An aspartate in a loop, just beside a patch of valines and leucines, was the most distinctive residue of this site, putting a negative charge next to a greasy surface. The target was a bacterial glutaredoxin family protein, possibly just one domain of it, and the binder was an antibody Fv. Nothing was measured at the bench: all structures and binding effects here were computed predictions.

Target sequence: MTGSPHITFVTRDRCSICEDLHERVLAHTKRLGIDVVTVDVDTDPALLERYGHTVPVLLRADGTVLAAGRVSTPSLLVALVAAKRSNR

Starting Fv: VH: QVQLVQSGAEVKKPGASVKVSCKASGYNIIHYGMNWVRQAPGQGLEWMGWIIIALNSANYAQKVQGRVTMTADTSTSTAYMDLRSLRSDDTAVYYCARGPDLRKIYTNKGMDVWGQGTTVTVSS VL: DIVMTQTPLSLSVTPGQPASISCKSSQSLVRFRGRQLLYWYLQKPGQPPQLLIYEASNRASGVPDRFSGSGSGTDFTLKISRVEAEDVGIYYCMQQFQLPFTFGQGTKVEIK

The two are predicted to dock like this:
Amino acid sequence: MTGSPHITFVTRDRCSICEDLHERVLAHTKRLGIDVVTVDVDTDPALLERYGHTVPVLLRADGTVLAAGRVSTPSLLVALVAAKRSNR
Amino acid sequence: QVQLVQSGAEVKKPGASVKVSCKASGYNIIHYGMNWVRQAPGQGLEWMGWIIIALNSANYAQKVQGRVTMTADTSTSTAYMDLRSLRSDDTAVYYCARGPDLRKIYTNKGMDVWGQGTTVTVSS
Amino acid sequence: DIVMTQTPLSLSVTPGQPASISCKSSQSLVRFRGRQLLYWYLQKPGQPPQLLIYEASNRASGVPDRFSGSGSGTDFTLKISRVEAEDVGIYYCMQQFQLPFTFGQGTKVEIK
């Protein structure tokens, strides 16, 4: 199935590393043509239980972790390219 | 134009199950969550749960936890709510309502588009 | 669970007169950058609910400017500056601060 490539960014309010990673994710996914959705870990108890200790988290479409925590831009780009390829 | 069209009314006996469909058009359902809200006759609105379609991740209200499953099929742009072990107090109009645009970080418009509702009557 | 309490539960208004509906939440609905995750809906007779106000004070597309939302933290108000016949229905506040999302009990607005 050739699905639309998308990833999910799990974030939290008042989290500077979340904000920094989010900005870089949005910039690079736009260039790579990857859809991004964002969810707030504190709105959803299931997300809080699963990811509350590891935000920010970037998830593949299947829910597996693509990247988490403090992520360098080179590592982020490698992860995004890998995510785009796995959707083919 | 954005539209949610639900399946038709159902009459069920206690103990049966019902599966309500909600077909979305005019937008990509992966970009939004889908809520299910019900309203018993003469009563207020009760949130039942939602699914984050991008993650296939659902959360349910405690009152229906264990009896409900919410799913979506992106290839048909259709969300589903399956409620099992029906009781007479499950008699209600069931609405699907899309969540906010998850691509937007500074705006949350809530449940901005609603289906027409599906009446489910549970009687012995 | 966040409890949403509306007052009054019923309101009978002479056409052209103002109406005001209060909604109180059991905890603050304020998120980062001051966003208040409070919403107002109108359910006209025989219809699904429709969004009137999002994030406490923003009118949804197509909603007349006689509707306004205000308030902060836990205390919120919906005002209708001049009630018209088409405004009849049940008004609900709702929060999206955290799951489960919850509605107020509803305020029935009628024309006398």
């Amino acid at each position: 199935m050739t699905g639309s490539p998308h990833i999910t960014f799990v974030t939290r309010d008042r989290c500077s590393i979340c904000e920094d990673l989010h900005e870089r994710v949005l910039a690079h996914t736009k260039r790579l043509g990857i859809d991004v959705v964002t969810v707030d870990v504190d709105t959803d108890p299931a997300l809080l239980e699963r990811y509350g200790h590891t935000v920010p988290v970037l998830l593949r479409a299947d829910g597996t972790v693509l990247a988490a925590g403090r992520v360098s831009t080179p590592s982020l780009l490698v992860a995004l390219v890998a995510a785009k390829r796995s959707n083919r | 134009q954005v539209q949610l069209v639900q399946s038709g009314a159902e009459v069920k006996k206690p103990g049966a199950s019902v599966k309500v469909s909600c077909k979305a058009s005019g937008y990509n359902i992966i970009h939004y969550g889908m809520n299910w809200v019900r309203q018993a006759p003469g009563q207020g609105l009760e949130w039942m749960g939602w699914i984050i379609i991008a993650l296939n991740s659902a959360n349910y209200a405690q009152k229906v936890q264990g009896r409900v499953t919410m799913t979506a099929d992106t290839s048909t742009s259709t969300a589903y709510m399956d409620l099992r072990s029906l009781r007479s107090d499950d008699t209600a109009v069931y609405y699907c309502a899309r969540g906010p645009d998850l691509r937007k970080i500074y705006t949350n418009k809530g449940m901005d588009v609603w289906g027409q509702g599906t009446t489910v009557t549970v009687s012995s | 669970d966040i409890v949403m309490t509306q007052t009054p539960l019923s309101l009978s208004v002479t056409p052209g007169q103002p109406a005001s509906i209060s909604c109180k939440s059991s905890q603050s609905l304020v998120r980062f950058r001051g966003r208040q995750l409070l919403y107002w809906y109108l359910q006209k007779p025989g219809q699904p609910p429709q969004l009137l106000i999002y994030e406490a004070s923003n009118r949804a597309s197509g909603v007349p400017d006689r509707f306004s939302g205000s308030g902060s933290g836990t205390d919120f108000t919906l005002k209708i500056s001049r009630v018209e016949a088409e405004d009849v229905g049940i008004y609900y506040c709702m929060q999206q601060f955290q799951l489960p999302f919850t509605f107020g009990q509803g305020t029935k607005v009628e024309i006398k």

H: and L: mark the antibody's heavy and light chains, and residues without a prefix belong to the target. Numbering runs sequentially along each chain rather than following an antibody scheme.

In the starting model, CDR-H2 and CDR-H3 lay against target strands carrying Thr8, Val37, Thr38, Val39 and Leu59. H:Asn59 hydrogen-bonded to that loop aspartate, Asp44, while CDR-H1 met His6 and Asp35. The light chain covered Asp13, Arg14, Glu19 and Thr43 through Pro45. This design was the initial lead, and each step was built on the current lead and compared with it.

The first step was L:Arg31Asp/L:Arg33Tyr/L:Phe97Leu. In CDR-L1, L:Arg31 had hydrogen-bonded to Thr43 and L:Arg33 had grazed Glu19, while L:Phe97 in CDR-L3 had brushed Thr43. When these substitutions were introduced, the predicted complex was far weaker. No reliable pose emerged. Removing positive charge and adding a carboxylate near an acidic surface was a plausible cause, though no substitution was tested separately.

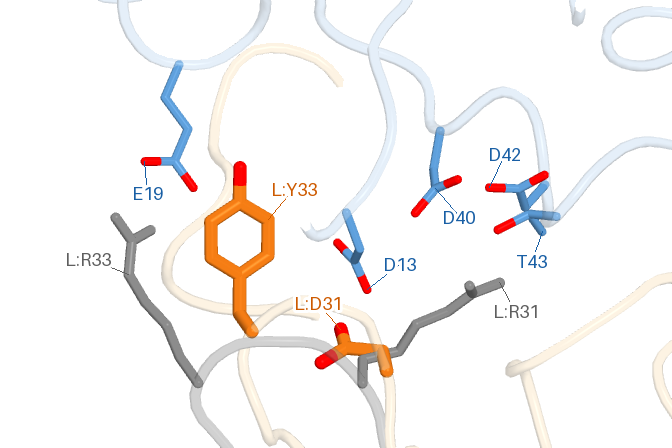
L:Arg31Asp and L:Arg33Tyr overlaid near target Asp13, Glu19 and Thr43, with old side chains gray, new ones orange and target residues blue. These views use one predicted model apiece and draw its polar contacts as dashes; the text goes by what most predictions agree on, which may be fewer bonds.

Next came H:Ala54Gly in CDR-H2, where the alanine's backbone had hydrogen-bonded to His6. The flag on this one was a possible large affinity loss, and the Fv could not be placed with confidence. Glycine can make the same backbone bond, so the methyl group may have mattered by limiting the loop's flexibility.

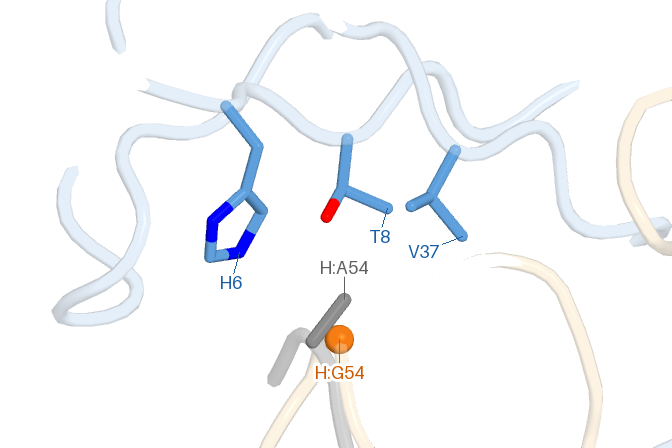
H:Ala54Gly with target His6, Thr8 and Val37.

H:Ile52Val/H:Ala54Gly/H:Asn59Phe combined that glycine with changes to the CDR-H2 residues that had packed against Val39 and hydrogen-bonded to Asp44, respectively. For this variant, expected binding was much weaker than the current lead's, again without a trustworthy pose. Phenylalanine cannot replace the amide's hydrogen bond, but the glycine alone had been enough for such a drop, so little could be learned about the other substitutions.

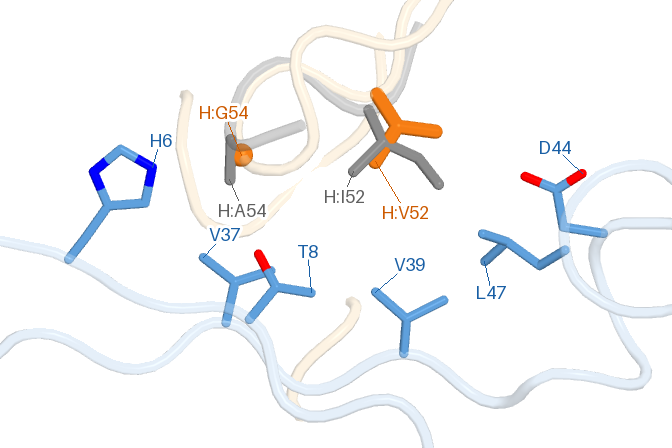
H:Ile52Val and H:Ala54Gly with target His6, Val37, Val39 and Asp44.

H:Arg103Lys/H:Lys109Arg exchanged basic residues in CDR-H3. H:Arg103 had only skimmed Val36 and Val37, and H:Lys109 had made no lasting contact. With the pair introduced, the modelled complex was far tighter, and it became the current lead. H:Lys103 formed a salt bridge with Asp35 and hydrogen-bonded to the Val36 backbone, while H:Arg109 stayed off the target. Elsewhere, H:Trp50 gained a hydrogen bond to Asp44 and H:Leu102 reached Val39. Lysine's compact charged tip may have fitted the strand edge better than a broad guanidinium, although the pairing left the credit unassigned.

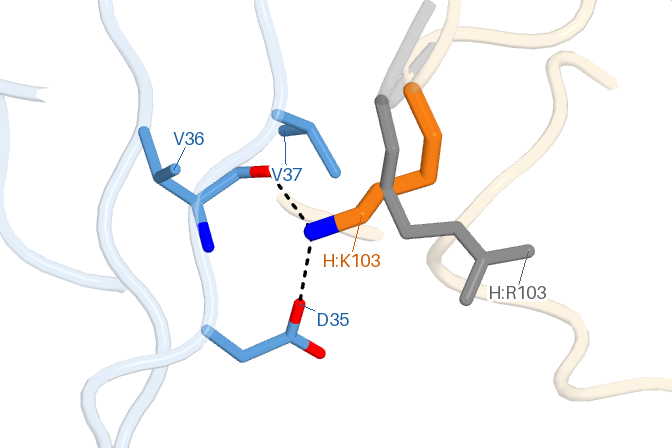
H:Arg103Lys with target Asp35, Val36 and Val37.

L:Phe101His replaced a CDR-L3 ring that had rested on Thr43. It was flagged as a possible affinity gain and was carried forward. Yet the histidine made no persistent target contact, and the backbone hydrogen bond between L:Leu99 and Thr43 disappeared. The contacts did not explain the improvement.

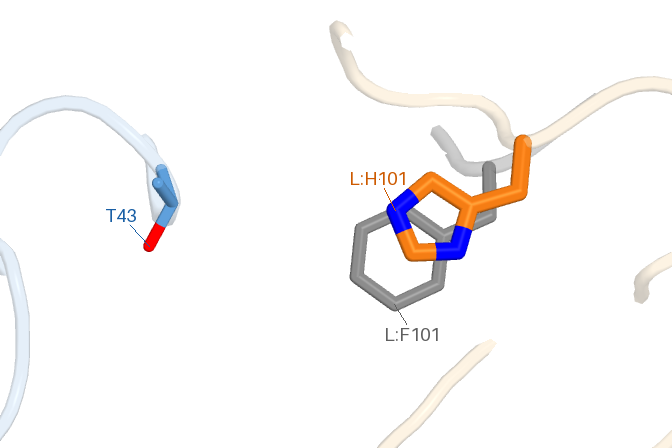
L:Phe101His with target Thr43.

H:Ile52Met altered a side chain that by then lay against both Val39 and Asp44. Binding was expected to be on par with the current lead's, which stayed in place. The methionine only brushed Asp44, suggesting that the isoleucine's exact packing was dispensable.

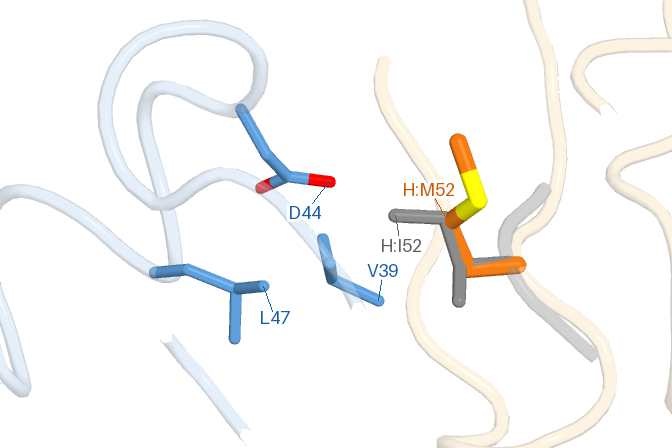
H:Ile52Met with target Val39, Asp44 and Leu47.

H:Ile52His/H:Ala54Ser/H:Lys103Trp changed that same isoleucine, the alanine bonded to His6, and the lysine holding Asp35 and Val36. Once these were in, the predicted complex was much weaker, with no dependable pose. Tryptophan could not have kept the salt bridge, and the more polar CDR-H2 residues may have suited the valine patch poorly. Any of them could have been responsible.

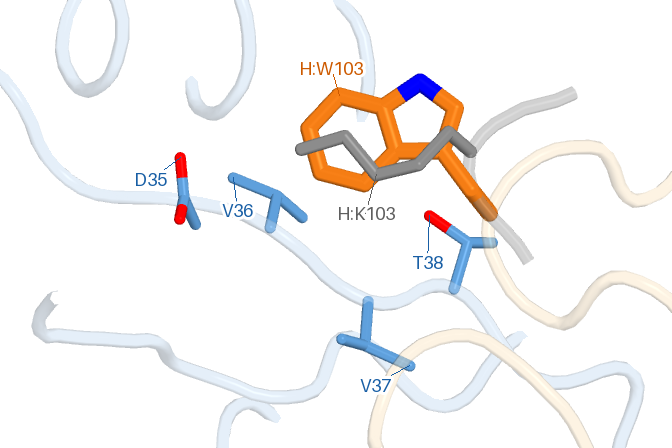
H:Lys103Trp with target Asp35, Val36, Val37 and Thr38.

H:Leu55Arg changed the CDR-H2 leucine nestled among Thr8, Leu47 and Leu59. The prediction flagged a possible steep loss of affinity. Arginine still packed on Thr8 and Leu59 and hydrogen-bonded to Thr8 and the Arg60 backbone, but it left Leu47. H:Ser57 took over the Asp44 bond from H:Asn59, which now lay against Pro45, and H:Leu102 lost Val39. The new polar bonds apparently did not pay for putting a longer, charged side chain into a largely hydrophobic spot.

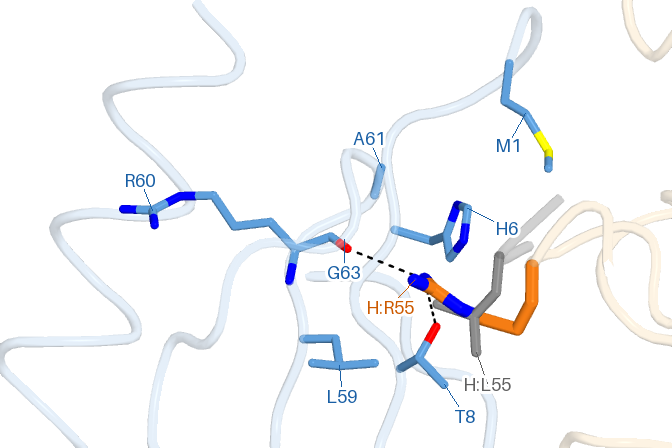
H:Leu55Arg with target Thr8, Leu59 and Arg60.

H:His31Tyr/H:Ile52Met/H:Leu102Arg spanned the heavy-chain CDRs. H:His31 had hydrogen-bonded to Asp35, H:Ile52 had touched Val39 and Asp44, and H:Leu102 had covered Val37 and Val39 while pairing backbones with Thr38. Expected binding for this variant fell far below the current lead's. Tyrosine kept the Asp35 bond and reached Val37, as did H:Ala54, and methionine added Leu47. Arginine kept Val37 and the backbone pairing but gave up Val39, and H:Lys103 lost its hold on both Asp35 and Val36. Since methionine alone had been neutral, suspicion fell on the tyrosine or arginine dislodging that lysine.

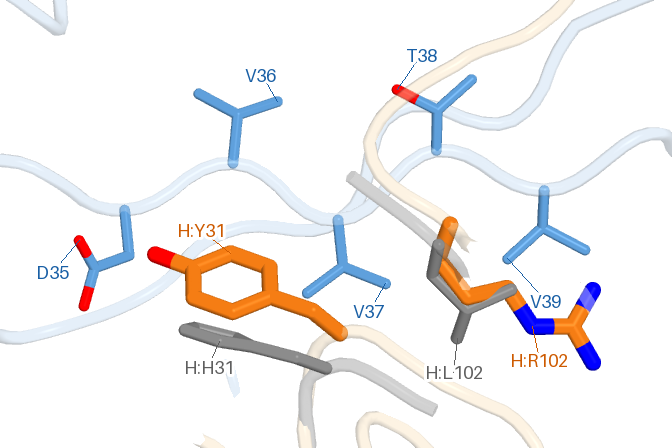
H:His31Tyr and H:Leu102Arg with target Asp35 through Val39.

H:Ile52Arg/H:Leu55Trp enlarged the CDR-H2 residues that had covered Val39 and Asp44, and Thr8, Leu47 and Leu59, respectively. With both introduced, the computed complex was weaker. Arginine made a salt bridge to Asp44 and bonded to the Thr43 backbone. Tryptophan spread over Thr8, Val37, Val39 and Leu47 and also bonded to Asp44, but left Leu59. As with H:Leu55Arg, H:Ser57 replaced H:Asn59 at Asp44 and H:Leu102 came off Val39, hinting that extra bulk at H:55 disturbed its neighbours.

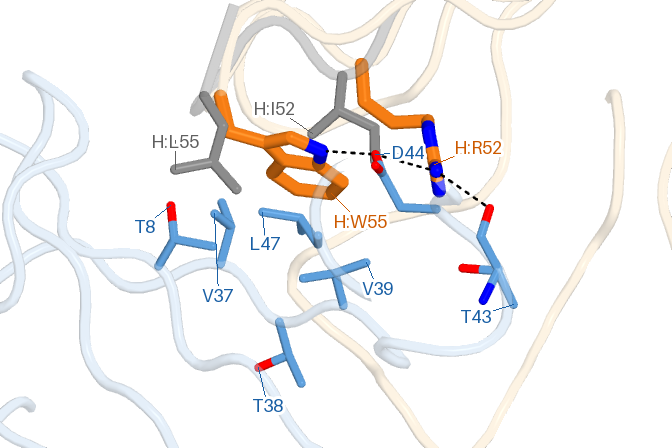
H:Ile52Arg and H:Leu55Trp with target Thr8, Val39, Thr43, Asp44 and Leu47.

H:Ile30Ser/H:Trp50Gln shrank the CDR-H1 residue lying against His6 and the tryptophan bonded to Asp44 at the base of CDR-H2. The flag here was a possible major affinity loss. Glutamine kept a hydrogen bond to Asp44, but serine merely grazed Val37 and the Fv settled into a different pose. The large nonpolar side chains may have helped set the docking angle.

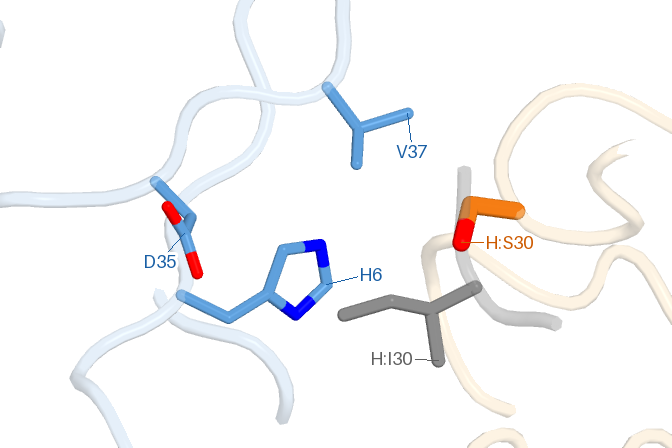
H:Ile30Ser with target His6, Asp35 and Val37.

H:Trp50Arg changed only the tryptophan that had donated a hydrogen bond to Asp44. For this variant, binding was expected to be weaker than the current lead's. Arginine formed a salt bridge with Asp44, but H:Ile52 slipped off Val39. Together with the glutamine result, this suggested that the rigid ring offered support that a bond to the aspartate could not replace.

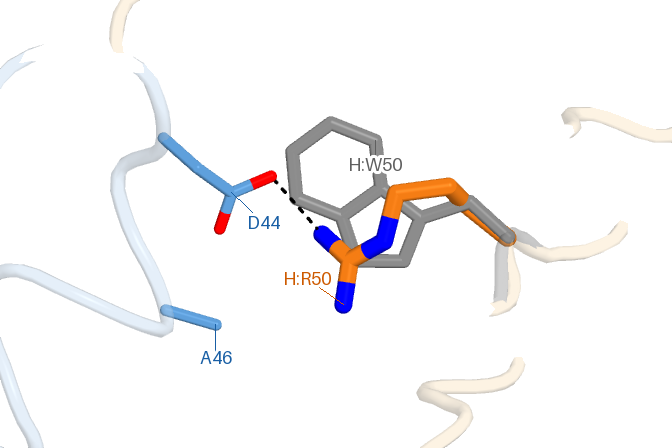
H:Trp50Arg in overlay, with target Asp44 and Ala46.

H:Gly33Ile/H:Ile52Met/H:Ile53Pro paired the change at the isoleucine touching Val39 and Asp44 with changes at CDR-H1 and CDR-H2 positions that had no regular target contact. When these went in, the predicted complex was tighter, and it became the current lead. Methionine packed against Val39 and Leu47, H:Trp50 packed against Asp44, and H:Asn59 gained a hydrogen bond to the Ala46 backbone. H:Ile33 and H:Pro53 still made no steady contact. They may have stiffened the loops and positioned the methionine, which had not helped by itself, but neither was isolated.

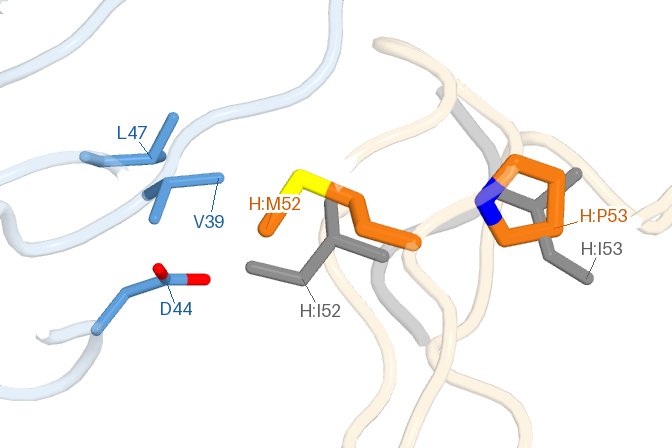
H:Ile52Met and H:Ile53Pro with target Val39, Asp44 and Leu47.

H:Ile105Pro replaced a CDR-H3 residue that had lain between His22 and Thr38. It was flagged as a possible no-op for affinity and was not kept. Proline retained Thr38 and let go of His22, so that helix contact probably contributed little, or added rigidity offset its loss.

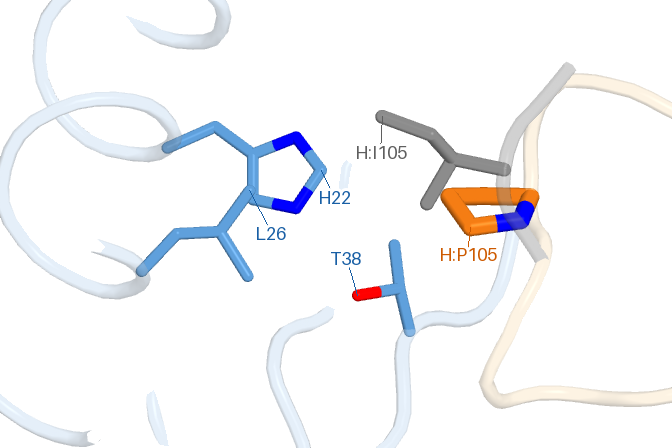
H:Ile105Pro with target His22, Leu26 and Thr38.

H:Leu102Val/L:Phe32Leu/L:Leu99Arg involved both chains. H:Leu102 had covered Val37 and Val39 and paired with the Thr38 backbone, L:Phe32 had rested on Asp13 and Arg14, and L:Leu99 on Pro45. Expected binding was far weaker than the current lead's, and no credible pose was found. Shortening the first two side chains and charging the third may have removed too much packing at once.

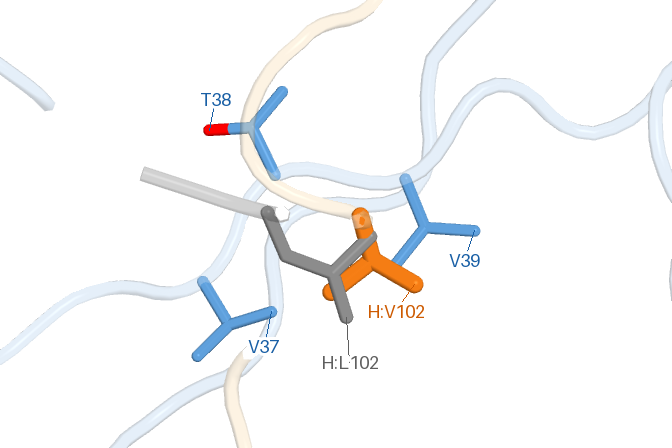
H:Leu102Val with target Val37, Thr38 and Val39.

The best design overall carried H:Gly33Ile/H:Ile52Met/H:Ile53Pro/H:Arg103Lys/H:Lys109Arg/L:Phe101His. It was predicted to bind far better than the starting Fv, with a confidently modelled interface.

Final Fv: VH: QVQLVQSGAEVKKPGASVKVSCKASGYNIIHYIMNWVRQAPGQGLEWMGWIMPALNSANYAQKVQGRVTMTADTSTSTAYMDLRSLRSDDTAVYYCARGPDLKKIYTNRGMDVWGQGTTVTVSS VL: DIVMTQTPLSLSVTPGQPASISCKSSQSLVRFRGRQLLYWYLQKPGQPPQLLIYEASNRASGVPDRFSGSGSGTDFTLKISRVEAEDVGIYYCMQQFQLPHTFGQGTKVEIK

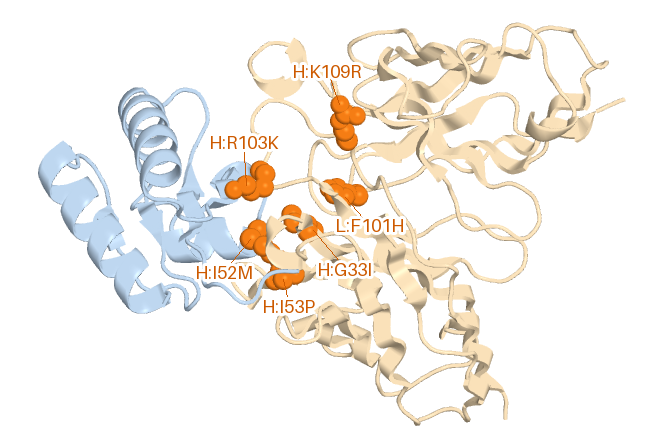
The whole final complex, with the target pale blue, the binder pale orange and side chains that differ from the start as orange spheres.

The predictions favored a nonpolar centre with well-placed polar contacts around it. That meant leucine at H:55 against Thr8, Leu47 and Leu59, methionine or isoleucine at H:52 near Val39, and leucine at H:102 covering Val37 and Val39 while pairing with the Thr38 backbone. Asp35 was best served by H:Lys103 and H:His31, Asp44 by H:Trp50 and H:Asn59, and His6 by H:Ala54 and H:Ile30. The favored light chain kept L:Phe32 on Asp13 and Arg14, L:Leu99 on Pro45 and L:Arg33 in a salt bridge with Glu19, though none of these was tested alone, and it had histidine at L:101.

The models disfavored glycine at H:54, larger or charged residues at H:55, and, more tentatively, a less positive CDR-L1. They also argued against chasing Asp44 with arginine: both variants that made that salt bridge lost some of the existing packing on Val39 and were predicted to bind more weakly.